Nanobody edits against a Streptomyces cupin protein

The surface covered by this nanobody was a proline-rich patch of strands and adjoining loops on a cupin domain-containing protein from Streptomyces. Everything said here about structures and binding outcomes came from computed predictions, with nothing measured.

Target sequence: MTTDIARLVQAQRFEPVGHHDVGPVHLFGGERYDGAVTVALSHYLPGGRADMSPVPAETLYLVLTGTLTLTDADGRTETLNTLDGARLTSGTPRSVENRTNLPASMLVIRPNPAAPNPAAPSAGTPDVRP

Starting nanobody: QVQLQESGGGLVQTGGSLRLSCKASGRTSNIQVMAWSRQAPGKQREFVASIPFGDGKTYYSGSVKGRFTVSRDNAKETVYLQMNDLKPEDSAVYYCAAFGGSLSGDPNDKLEYWGRGTQVTVSS

Predicted complex (target, then binder):
């Protein structure tokens, strides 16, 4: 089959440093994954948080359920509601917190450094003329 | 495995300057970002500055903007933190950190590596 299906019930959990009451799984990622893009799904319990740290690569957040608060290094916040997203460039410091009494979930999407061609991680390469 | 070695800490008077260095060695090809954090006694570790290995911006916490500069030596996996106009509240252990994506096929790789730290003490 040329199509790879991610089944949540089979997804591998992982435990990133500096995360509290957050349950992330790999949908497309983890050991031996060689696709161009990784996708993790993070579940935030009420009060769950990811401590301030820089993202390791360009990162897209997309909130699937609930509401999450994104805080930058200057203490400025953005509230991301369901289906809101954020794009963080490589090295952007951020923390994430569920300040609500309901669970939240968010996709975390990044280029995969283990991909065979890391120089072309995006589909929008400006010069497409051979 | 990545090893990080900080250097350049010490005792300095208020208003003085220090330059910290951090050299990364080992399996450095997967490092995408390096950063500085600090921890004062009795406080949580806090972000100070970051620099991506590719094109991109440096980032600073508000408490150090305009006083500290992070830079990188392109030929070596070394980052620097130039700290100017130091204040007593800058006294802390400064940690170098390196961040990267997961590597396929090596279960011992971590996404995040930290140095042992170097002490900076700013006297009144």
């Amino acid at each position: 089959m040329t199509t790879d299906i991610a089944r949540l019930v089979q997804a591998q959990r992982f435990e990133p440093v500096g995360h509290h009451d957050v349950g992330p799984v790999h949908l497309f990622g983890g050991e031996r994954y060689d696709g161009a893009v990784t996708v993790a799904l993070s579940h935030y319990l009420p009060g769950g948080r990811a401590d301030m740290s820089p993202v390791p690569a360009e990162t897209l957040y997309l909130v699937l359920t609930g509401t999450l608060t994104l805080t930058d290094a200057d203490g400025r916040t953005e509230t991301l509601n369901t289906l809101d997203g954020a794009r963080l460039t490589s090295g952007t410091p951020r923390s994430v917190e569920n300040r609500t009494n309901l669970p939240a979930s968010m996709l975390v999407i990044r280029p995969n450094p283990a991909a065979p061609n890391p120089a072309a991680p995006s589909a929008g390469t400006p010069d497409v003329r051979p | 495995q990545v090893q990080l070695q900080e250097s350049g800490g010490g005792l300095v008077q208020t208003g003085g300057s220090l330059r910290l260095s951090c050299k990364a060695s080992g399996r450095t090809s997967n490092i995408q970002v390096m950063a500085w954090s600090r921890q004062a006694p009795g406080k949580q570790r806090e972000f100070v500055a970051s620099i991506p290995f590719g094109d991109g911006k440096t980032y600073y916490s508000g408490s150090v903007k305009g006083r500290f500069t992070v830079s990188r030596d392109n030929a070596k996996e070394t980052v620097y933190l130039q700290m100017n106009d130091l204040k007593p509240e800058d006294s802390a252990v400064y940690y170098c950190a390196a961040f990267g994506g997961s590597l396929s096929g090596d279960p011992n790789d971590k996404l995040e590596y930290w140095g042992r730290g170097t002490q900076v003490t700013v006297s009144s």

Residues are numbered sequentially along each chain, without an antibody numbering scheme. At the start, the binder's Q32, V33 and F99 lay against the target's P54 and P56. Binder residues S50, P52 and Y59 in CDR2 met the target stretch from T89 to P93, with framework F47 alongside. Each step applied a set of binder edits to the template, meaning the best design so far, and was compared with it.

Step 1 combined Q32F, P52F, F99L and S102A, and scored far below the template. No reliable binding arrangement was predicted. The original Q32 and P52 had rested on the target's P56 and S90, so two new phenyl rings may have crowded that edge, though no edit could be singled out.

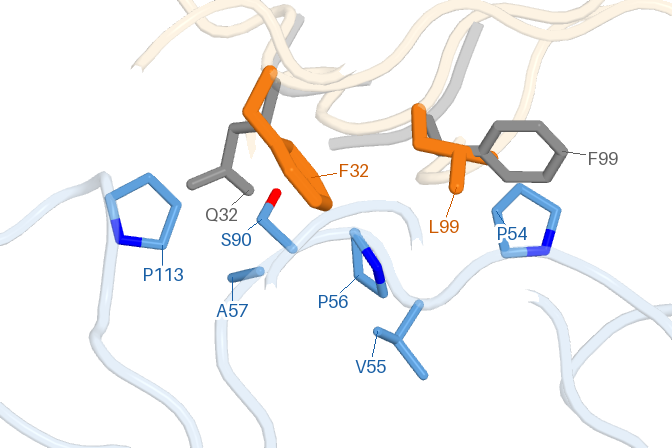
F99L and Q32F laid onto the earlier pose near target P54, P56 and S90, with old side chains gray, new ones orange and target residues blue. Here and below, any dashes link polar atoms that lie close in one sampled model; a bond that most other predictions lack is treated as absent in the text.

In step 2, F99L, G101I, D109E and E112P ranked about level with the template, which was kept. In a shifted pose, the binder's L99 touched target P56 as well as P54, and I101 reached target P56, R110 and P113. P112 took over the glutamate's contact with target V17. The added nonpolar contact brought no net predicted benefit.

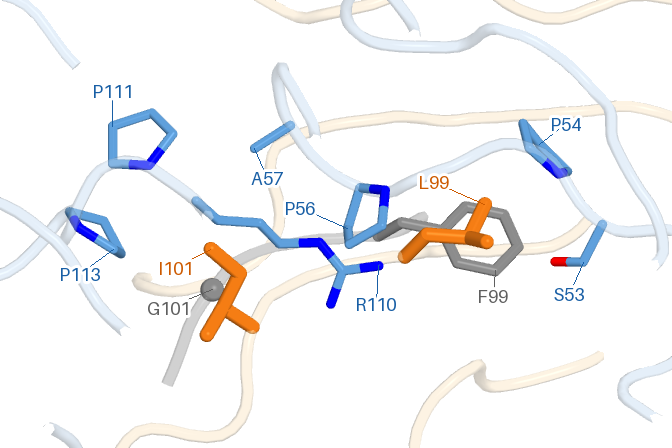
G101I and F99L with target P54, P56, R110 and P113.

Step 3, S50W with F99I, was far inferior by the score and gave no dependable pose. The binder's S50 had sat against target P54 and hydrogen-bonded to the backbone of target G91. Tryptophan removed that hydroxyl and probably needed more room than the site offered.

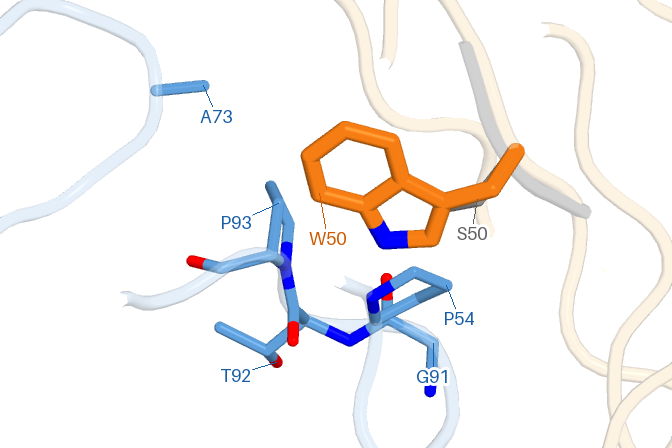
S50W laid onto the earlier pose beside target P54, G91 and P93.

V33I, Y59S and S102R made up step 4, which ranked far lower. The complex could not be modelled with confidence. The binder's V33 had fitted among target P54, P56 and G91, while Y59 had covered target G91 to P93 and hydrogen-bonded to T89 and T92. Serine was probably too short to do either job of the tyrosine.

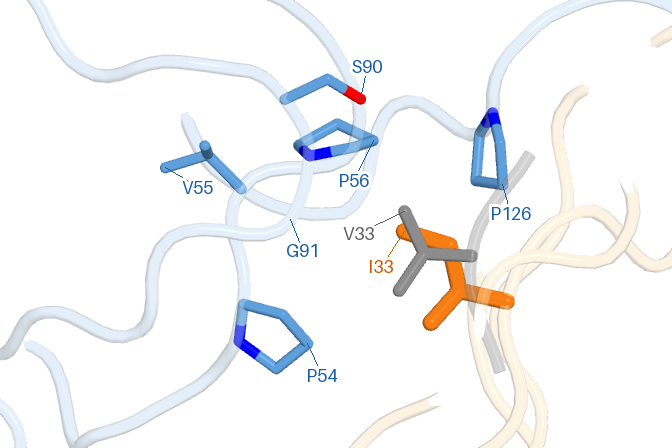
V33I among target P54, P56, S90 and G91.

Step 5 introduced G101P, S102R and K110Y in CDR3 and scored above the template, replacing it. The pose moved, and binder position 110, previously without a stable contact, now laid a ring against target P56, A57, R110 and P113 and hydrogen-bonded to the backbone of target P111. R102 bonded to the target backbone at G30 and E31, and P101 settled on target P113. Aromatic rings pair well with prolines, but all three edits added contacts and shared the credit.

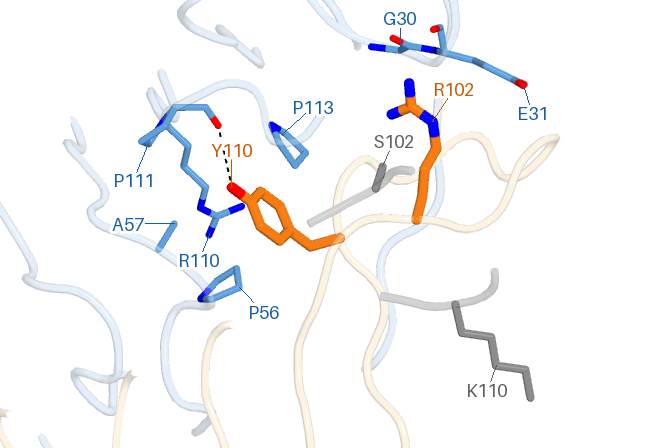
K110Y and S102R with target G30, E31, P56, R110 and P113, the old binder laid onto the new pose.

With N30G and Y110P, step 6 ranked higher and became the template. Binder position 30 had no lasting contact before or after. P110 kept only target P56 of the tyrosine's partners, while a change of pose brought the binder's P101 onto target P56 and A57. The contacts did not readily explain the gain, which may have come from loop shape.

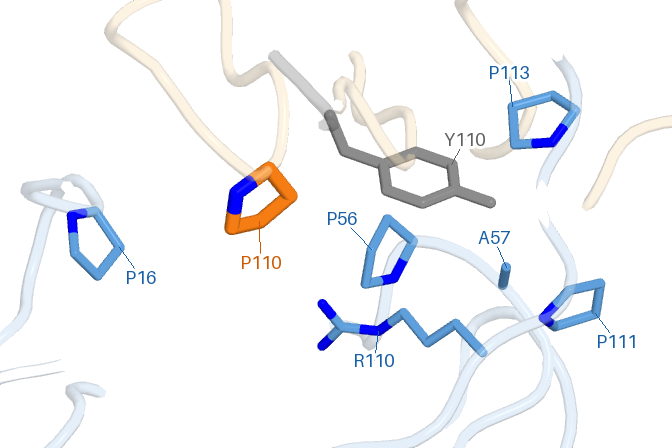
Y110P near target P56, A57, R110 and P113.

Step 7 tried Q32R, F99W and L103I, and was inferior by the score. The binder's W99 added target S53 to the prolines that phenylalanine had covered, while R32 and I103 only grazed the target. As the pose moved, binder F47 left target P54 and binder P101 left target A57. The larger ring may have displaced its neighbours.

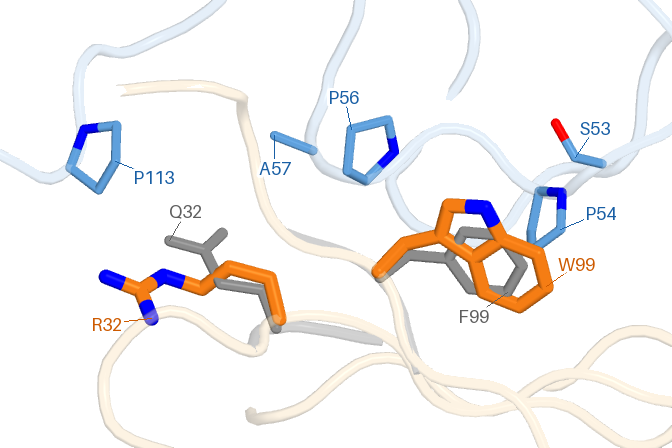
F99W and Q32R near target S53, P54, P56 and P113.

The edits of step 8 were V33N, Y59T, F99V and P101V, and the design fell far below the template in score. No trustworthy pose emerged. Two binder rings gave way to short branched side chains, and a polar amide replaced the valine facing target P54 and P56, plausibly stripping away much of the central packing.

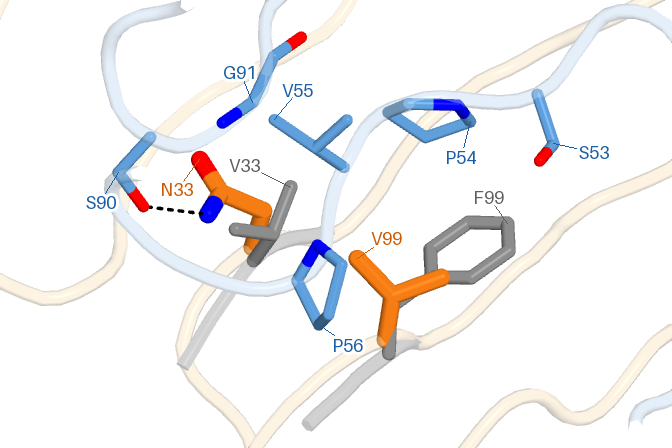
V33N and F99V with target P54, P56 and G91.

Step 9, carrying S50F, Y59W, S104F and G105R, ranked far lower. The prediction found no convincing placement for the binder. Its residues 104 and 105 had only brushed target E31, whereas S50 and Y59 had both hydrogen-bonded within the target's T89 to T92 stretch. Extra bulk at those two positions was a likely cause.

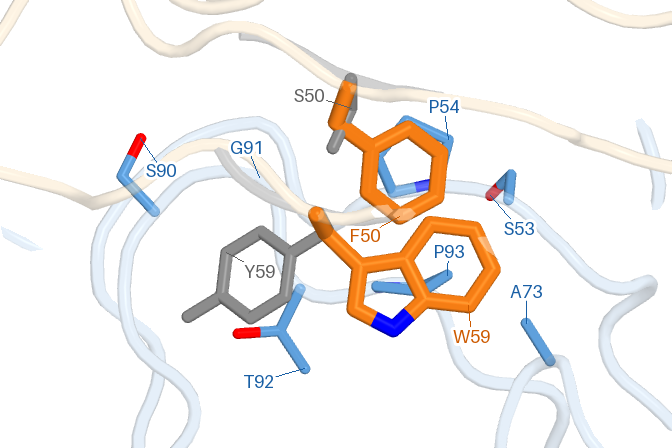
Y59W and S50F laid onto the earlier pose by target P54, G91, T92 and P93.

For step 10, V33Y, Y59L and E112I gave a design far inferior by the score, with no reliable pose. Leucine at binder position 59 could not hydrogen-bond to target T89 and T92, and tyrosine was probably too large for the valine's place by target P54 and P56. The effect of changing the contact with target V17 could not be separated.

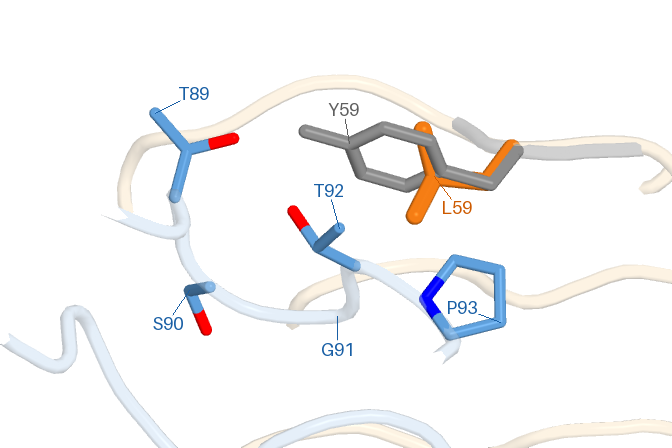
Y59L laid onto the earlier pose against target T89 to P93.

Step 11 brought together Q32L, F99L, G100R and P101L, and scored far below the template. The three new leucines all touched target P56, though R100 hardly did. Meanwhile the binder's P110 lost target P56 and its E112 lost target V17. Replacing a glycine and a proline may have reshaped CDR3 at the expense of its far end.

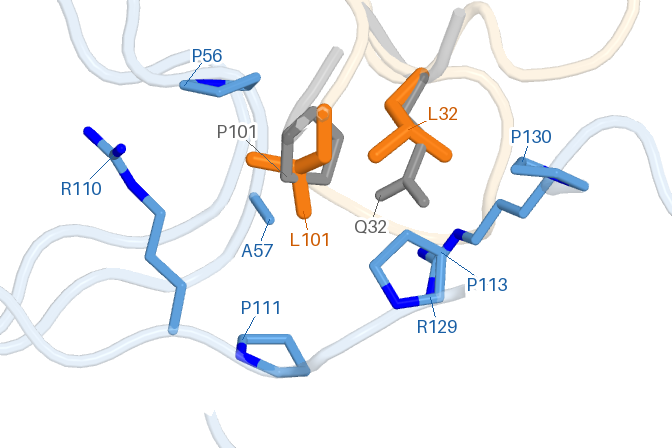
P101L and Q32L near target P56, A57 and P113.

Q32N and F99W, in step 12, ranked far lower. The binder's N32 formed hydrogen bonds to target S90 and the backbone of target P56, where glutamine had made only glancing contact. W99 again reached target S53, the pose shifted, and binder P110 came off target P56. As in step 7, tryptophan accompanied lost packing nearby, and the new bonds evidently did not compensate.

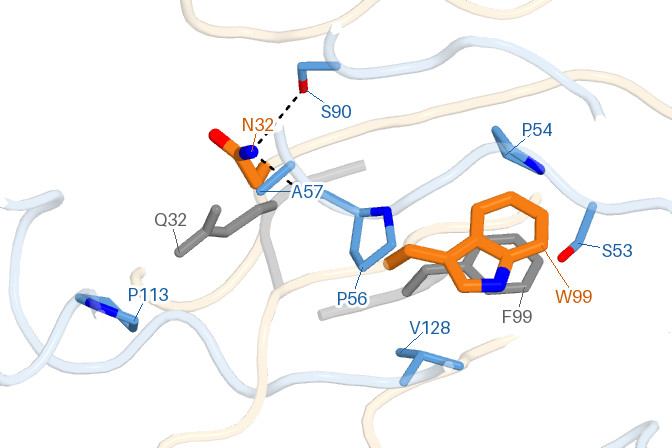
F99W and Q32N with target S53, P54, P56 and S90.

Step 13 applied V33A, S104L, P107T and D109Y and scored below the template. The binder's A33 held target P54 but no longer reached P56 or G91. Y109 touched target F14 as the aspartate had, and L104 and T107 made no lasting contact. In the altered pose, binder S50 lost its bond to target G91, suggesting that the valine had helped seat CDR2.

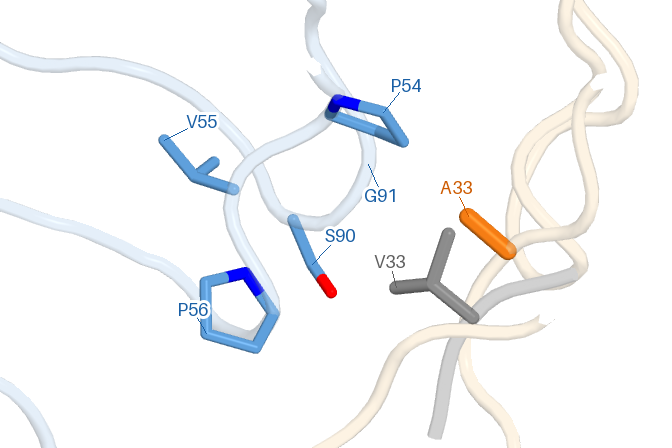
V33A beside target P54, P56 and G91.

Step 14 consisted of Y59H, F99Y, P110Y and L111Y, proved superior by the score, and was adopted as the template. The binder's H59 kept the tyrosine's packing and its hydrogen bonds to target T89 and T92, and added one to the backbone of target G91. The compact ring, with two nitrogens, seemed well matched to this polar stretch. Y99 rested on target P54 alone, Y110 bridged target V17 and P56, and Y111 made no stable contact. The pose shifted, taking binder P101 off target P56 and A57 and bringing binder D106 to target H26 and G29. No edit was isolated, and the return of tyrosine at 110 suggested that the preference there depended on context.

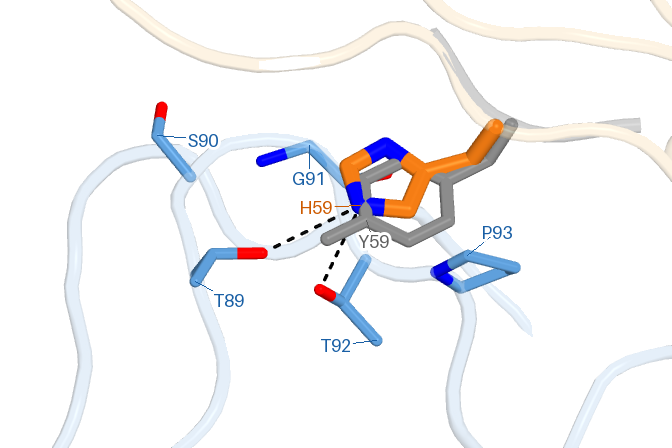
Y59H against target T89, G91, T92 and P93.

In step 15, V33F, Y99L and L103G ranked far lower. The binder's F33 gave up target P54 and reached S90, while L99 moved from target P54 to P56. G103, like the leucine, stayed clear. Binder P52 lost target S90, and binder H59 its bond to target T89. Both central side chains had left target P54, and the phenyl ring probably pushed CDR2 aside.

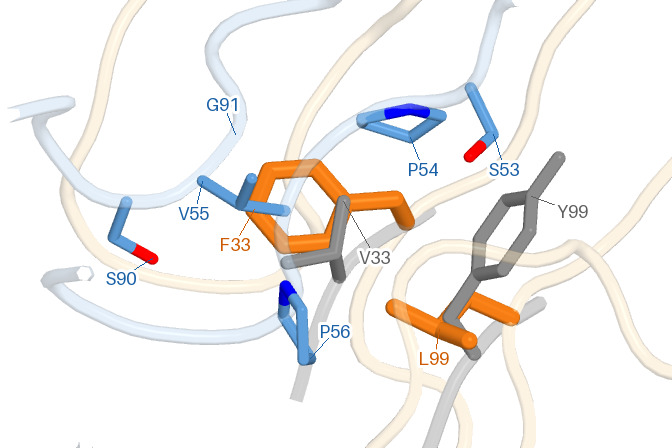
V33F and Y99L around target P54, P56, S90 and G91.

H59Y, G105L, N108K and E112D formed step 16, which was inferior by the score. Tyrosine at binder position 59 lacked the bond to the target's G91 backbone. The binder's N108 had packed against target F14 and A40 and hydrogen-bonded to target T38 and R110; lysine traded all this for a salt bridge with target E15. D112 scarcely reached target V17, L105 made no lasting contact, and binder D106 lost its bond to target H26. One charge pair apparently could not offset these losses.

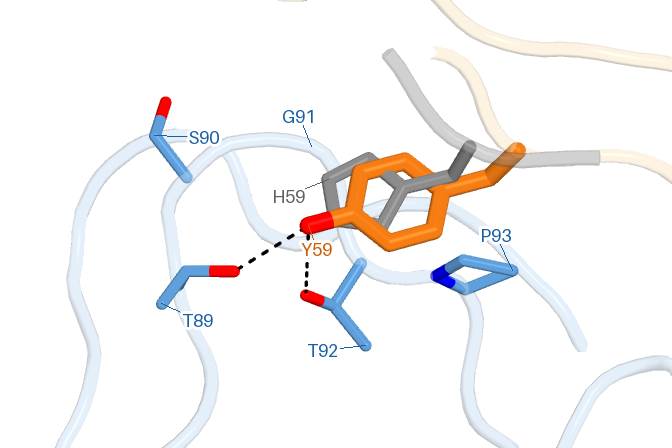
H59Y with target T89, G91, T92 and P93.

Step 17 tested Q32N, P52L, S104Y and Y110T, and scored below the template. The binder's N32 made the same bonds as in step 12, L52 stayed on target S90, and Y104 found target D34. However, T110 touched target P56 without reaching V17, and in the shifted pose binder V33 lost target P56 and binder S50 lost target G91. Those central contacts seemed to matter more than the additions.

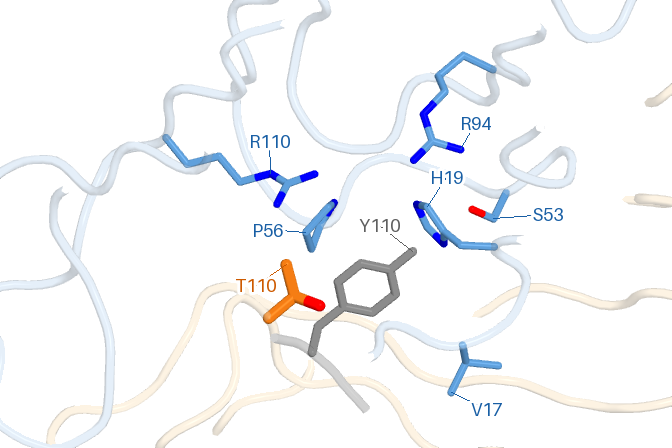
Y110T near target V17, H19, P56 and R110.

With A35S, P52I, G105I and Y110M, step 18 ranked far lower. The binder's S35 gained contact with target P54, M110 missed target V17, and I105 had no stable partner. I52 extended onto target G91 as binder V33 and S50 stopped packing there, and binder H59 lost its bond to target T89. The branched isoleucine may have crowded this turn.

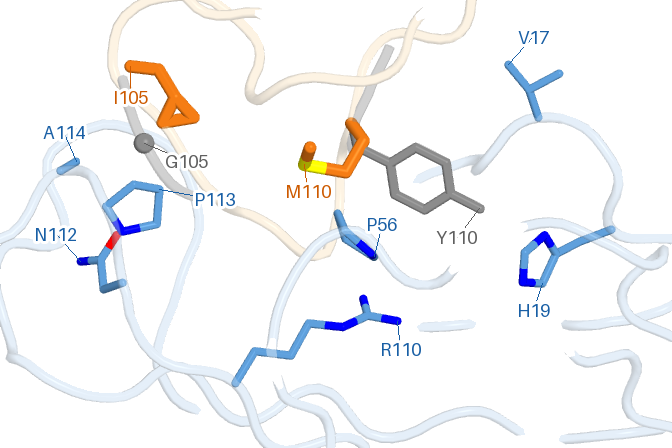
Y110M and G105I near target V17, P56, N112 and P113.

The best design overall came from step 14. It carried N30G, Y59H, F99Y, G101P, S102R, K110Y and L111Y, scored far above the starting nanobody, and had a confidently predicted interface.

Final nanobody: QVQLQESGGGLVQTGGSLRLSCKASGRTSGIQVMAWSRQAPGKQREFVASIPFGDGKTHYSGSVKGRFTVSRDNAKETVYLQMNDLKPEDSAVYYCAAYGPRLSGDPNDYYEYWGRGTQVTVSS

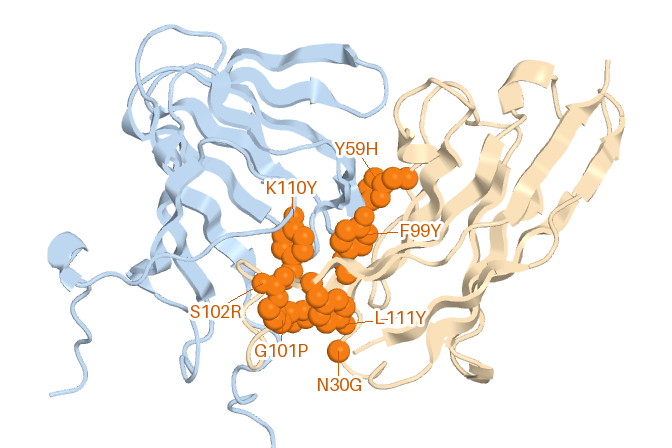
The final complex, with the target pale blue, the binder pale orange and side chains that differ from the start as orange spheres.

The predictions favored a binder that covered the target's P54 and P56 with a valine at 33 and a phenylalanine or tyrosine at 99. Against target T89 to P93, they favored the small S50, the compact P52 and a hydrogen-bonding ring at 59, with histidine in the best design. Framework F47 supported this patch at target A73 and P93, as did the G62 backbone at target D74. In CDR3, the favored arrangement had Y110 spanning target V17 and P56, E112 reaching target V17, and D106 and N108 supplying short polar side chains to target H26, T38 and R110. Binder P107 and D109 added packing on target P113 and F14, respectively.

The predictions argued against replacing the binder's V33, enlarging S50 or P52, using tryptophan at 59 or 99, and putting a nonaromatic residue at 59. Leucine at 99 at best broke even. Because edits always came in groups, these preferences remained inferences, but new contacts at the rim were not predicted to make up for disturbing the fit around target P54, P56 and G91.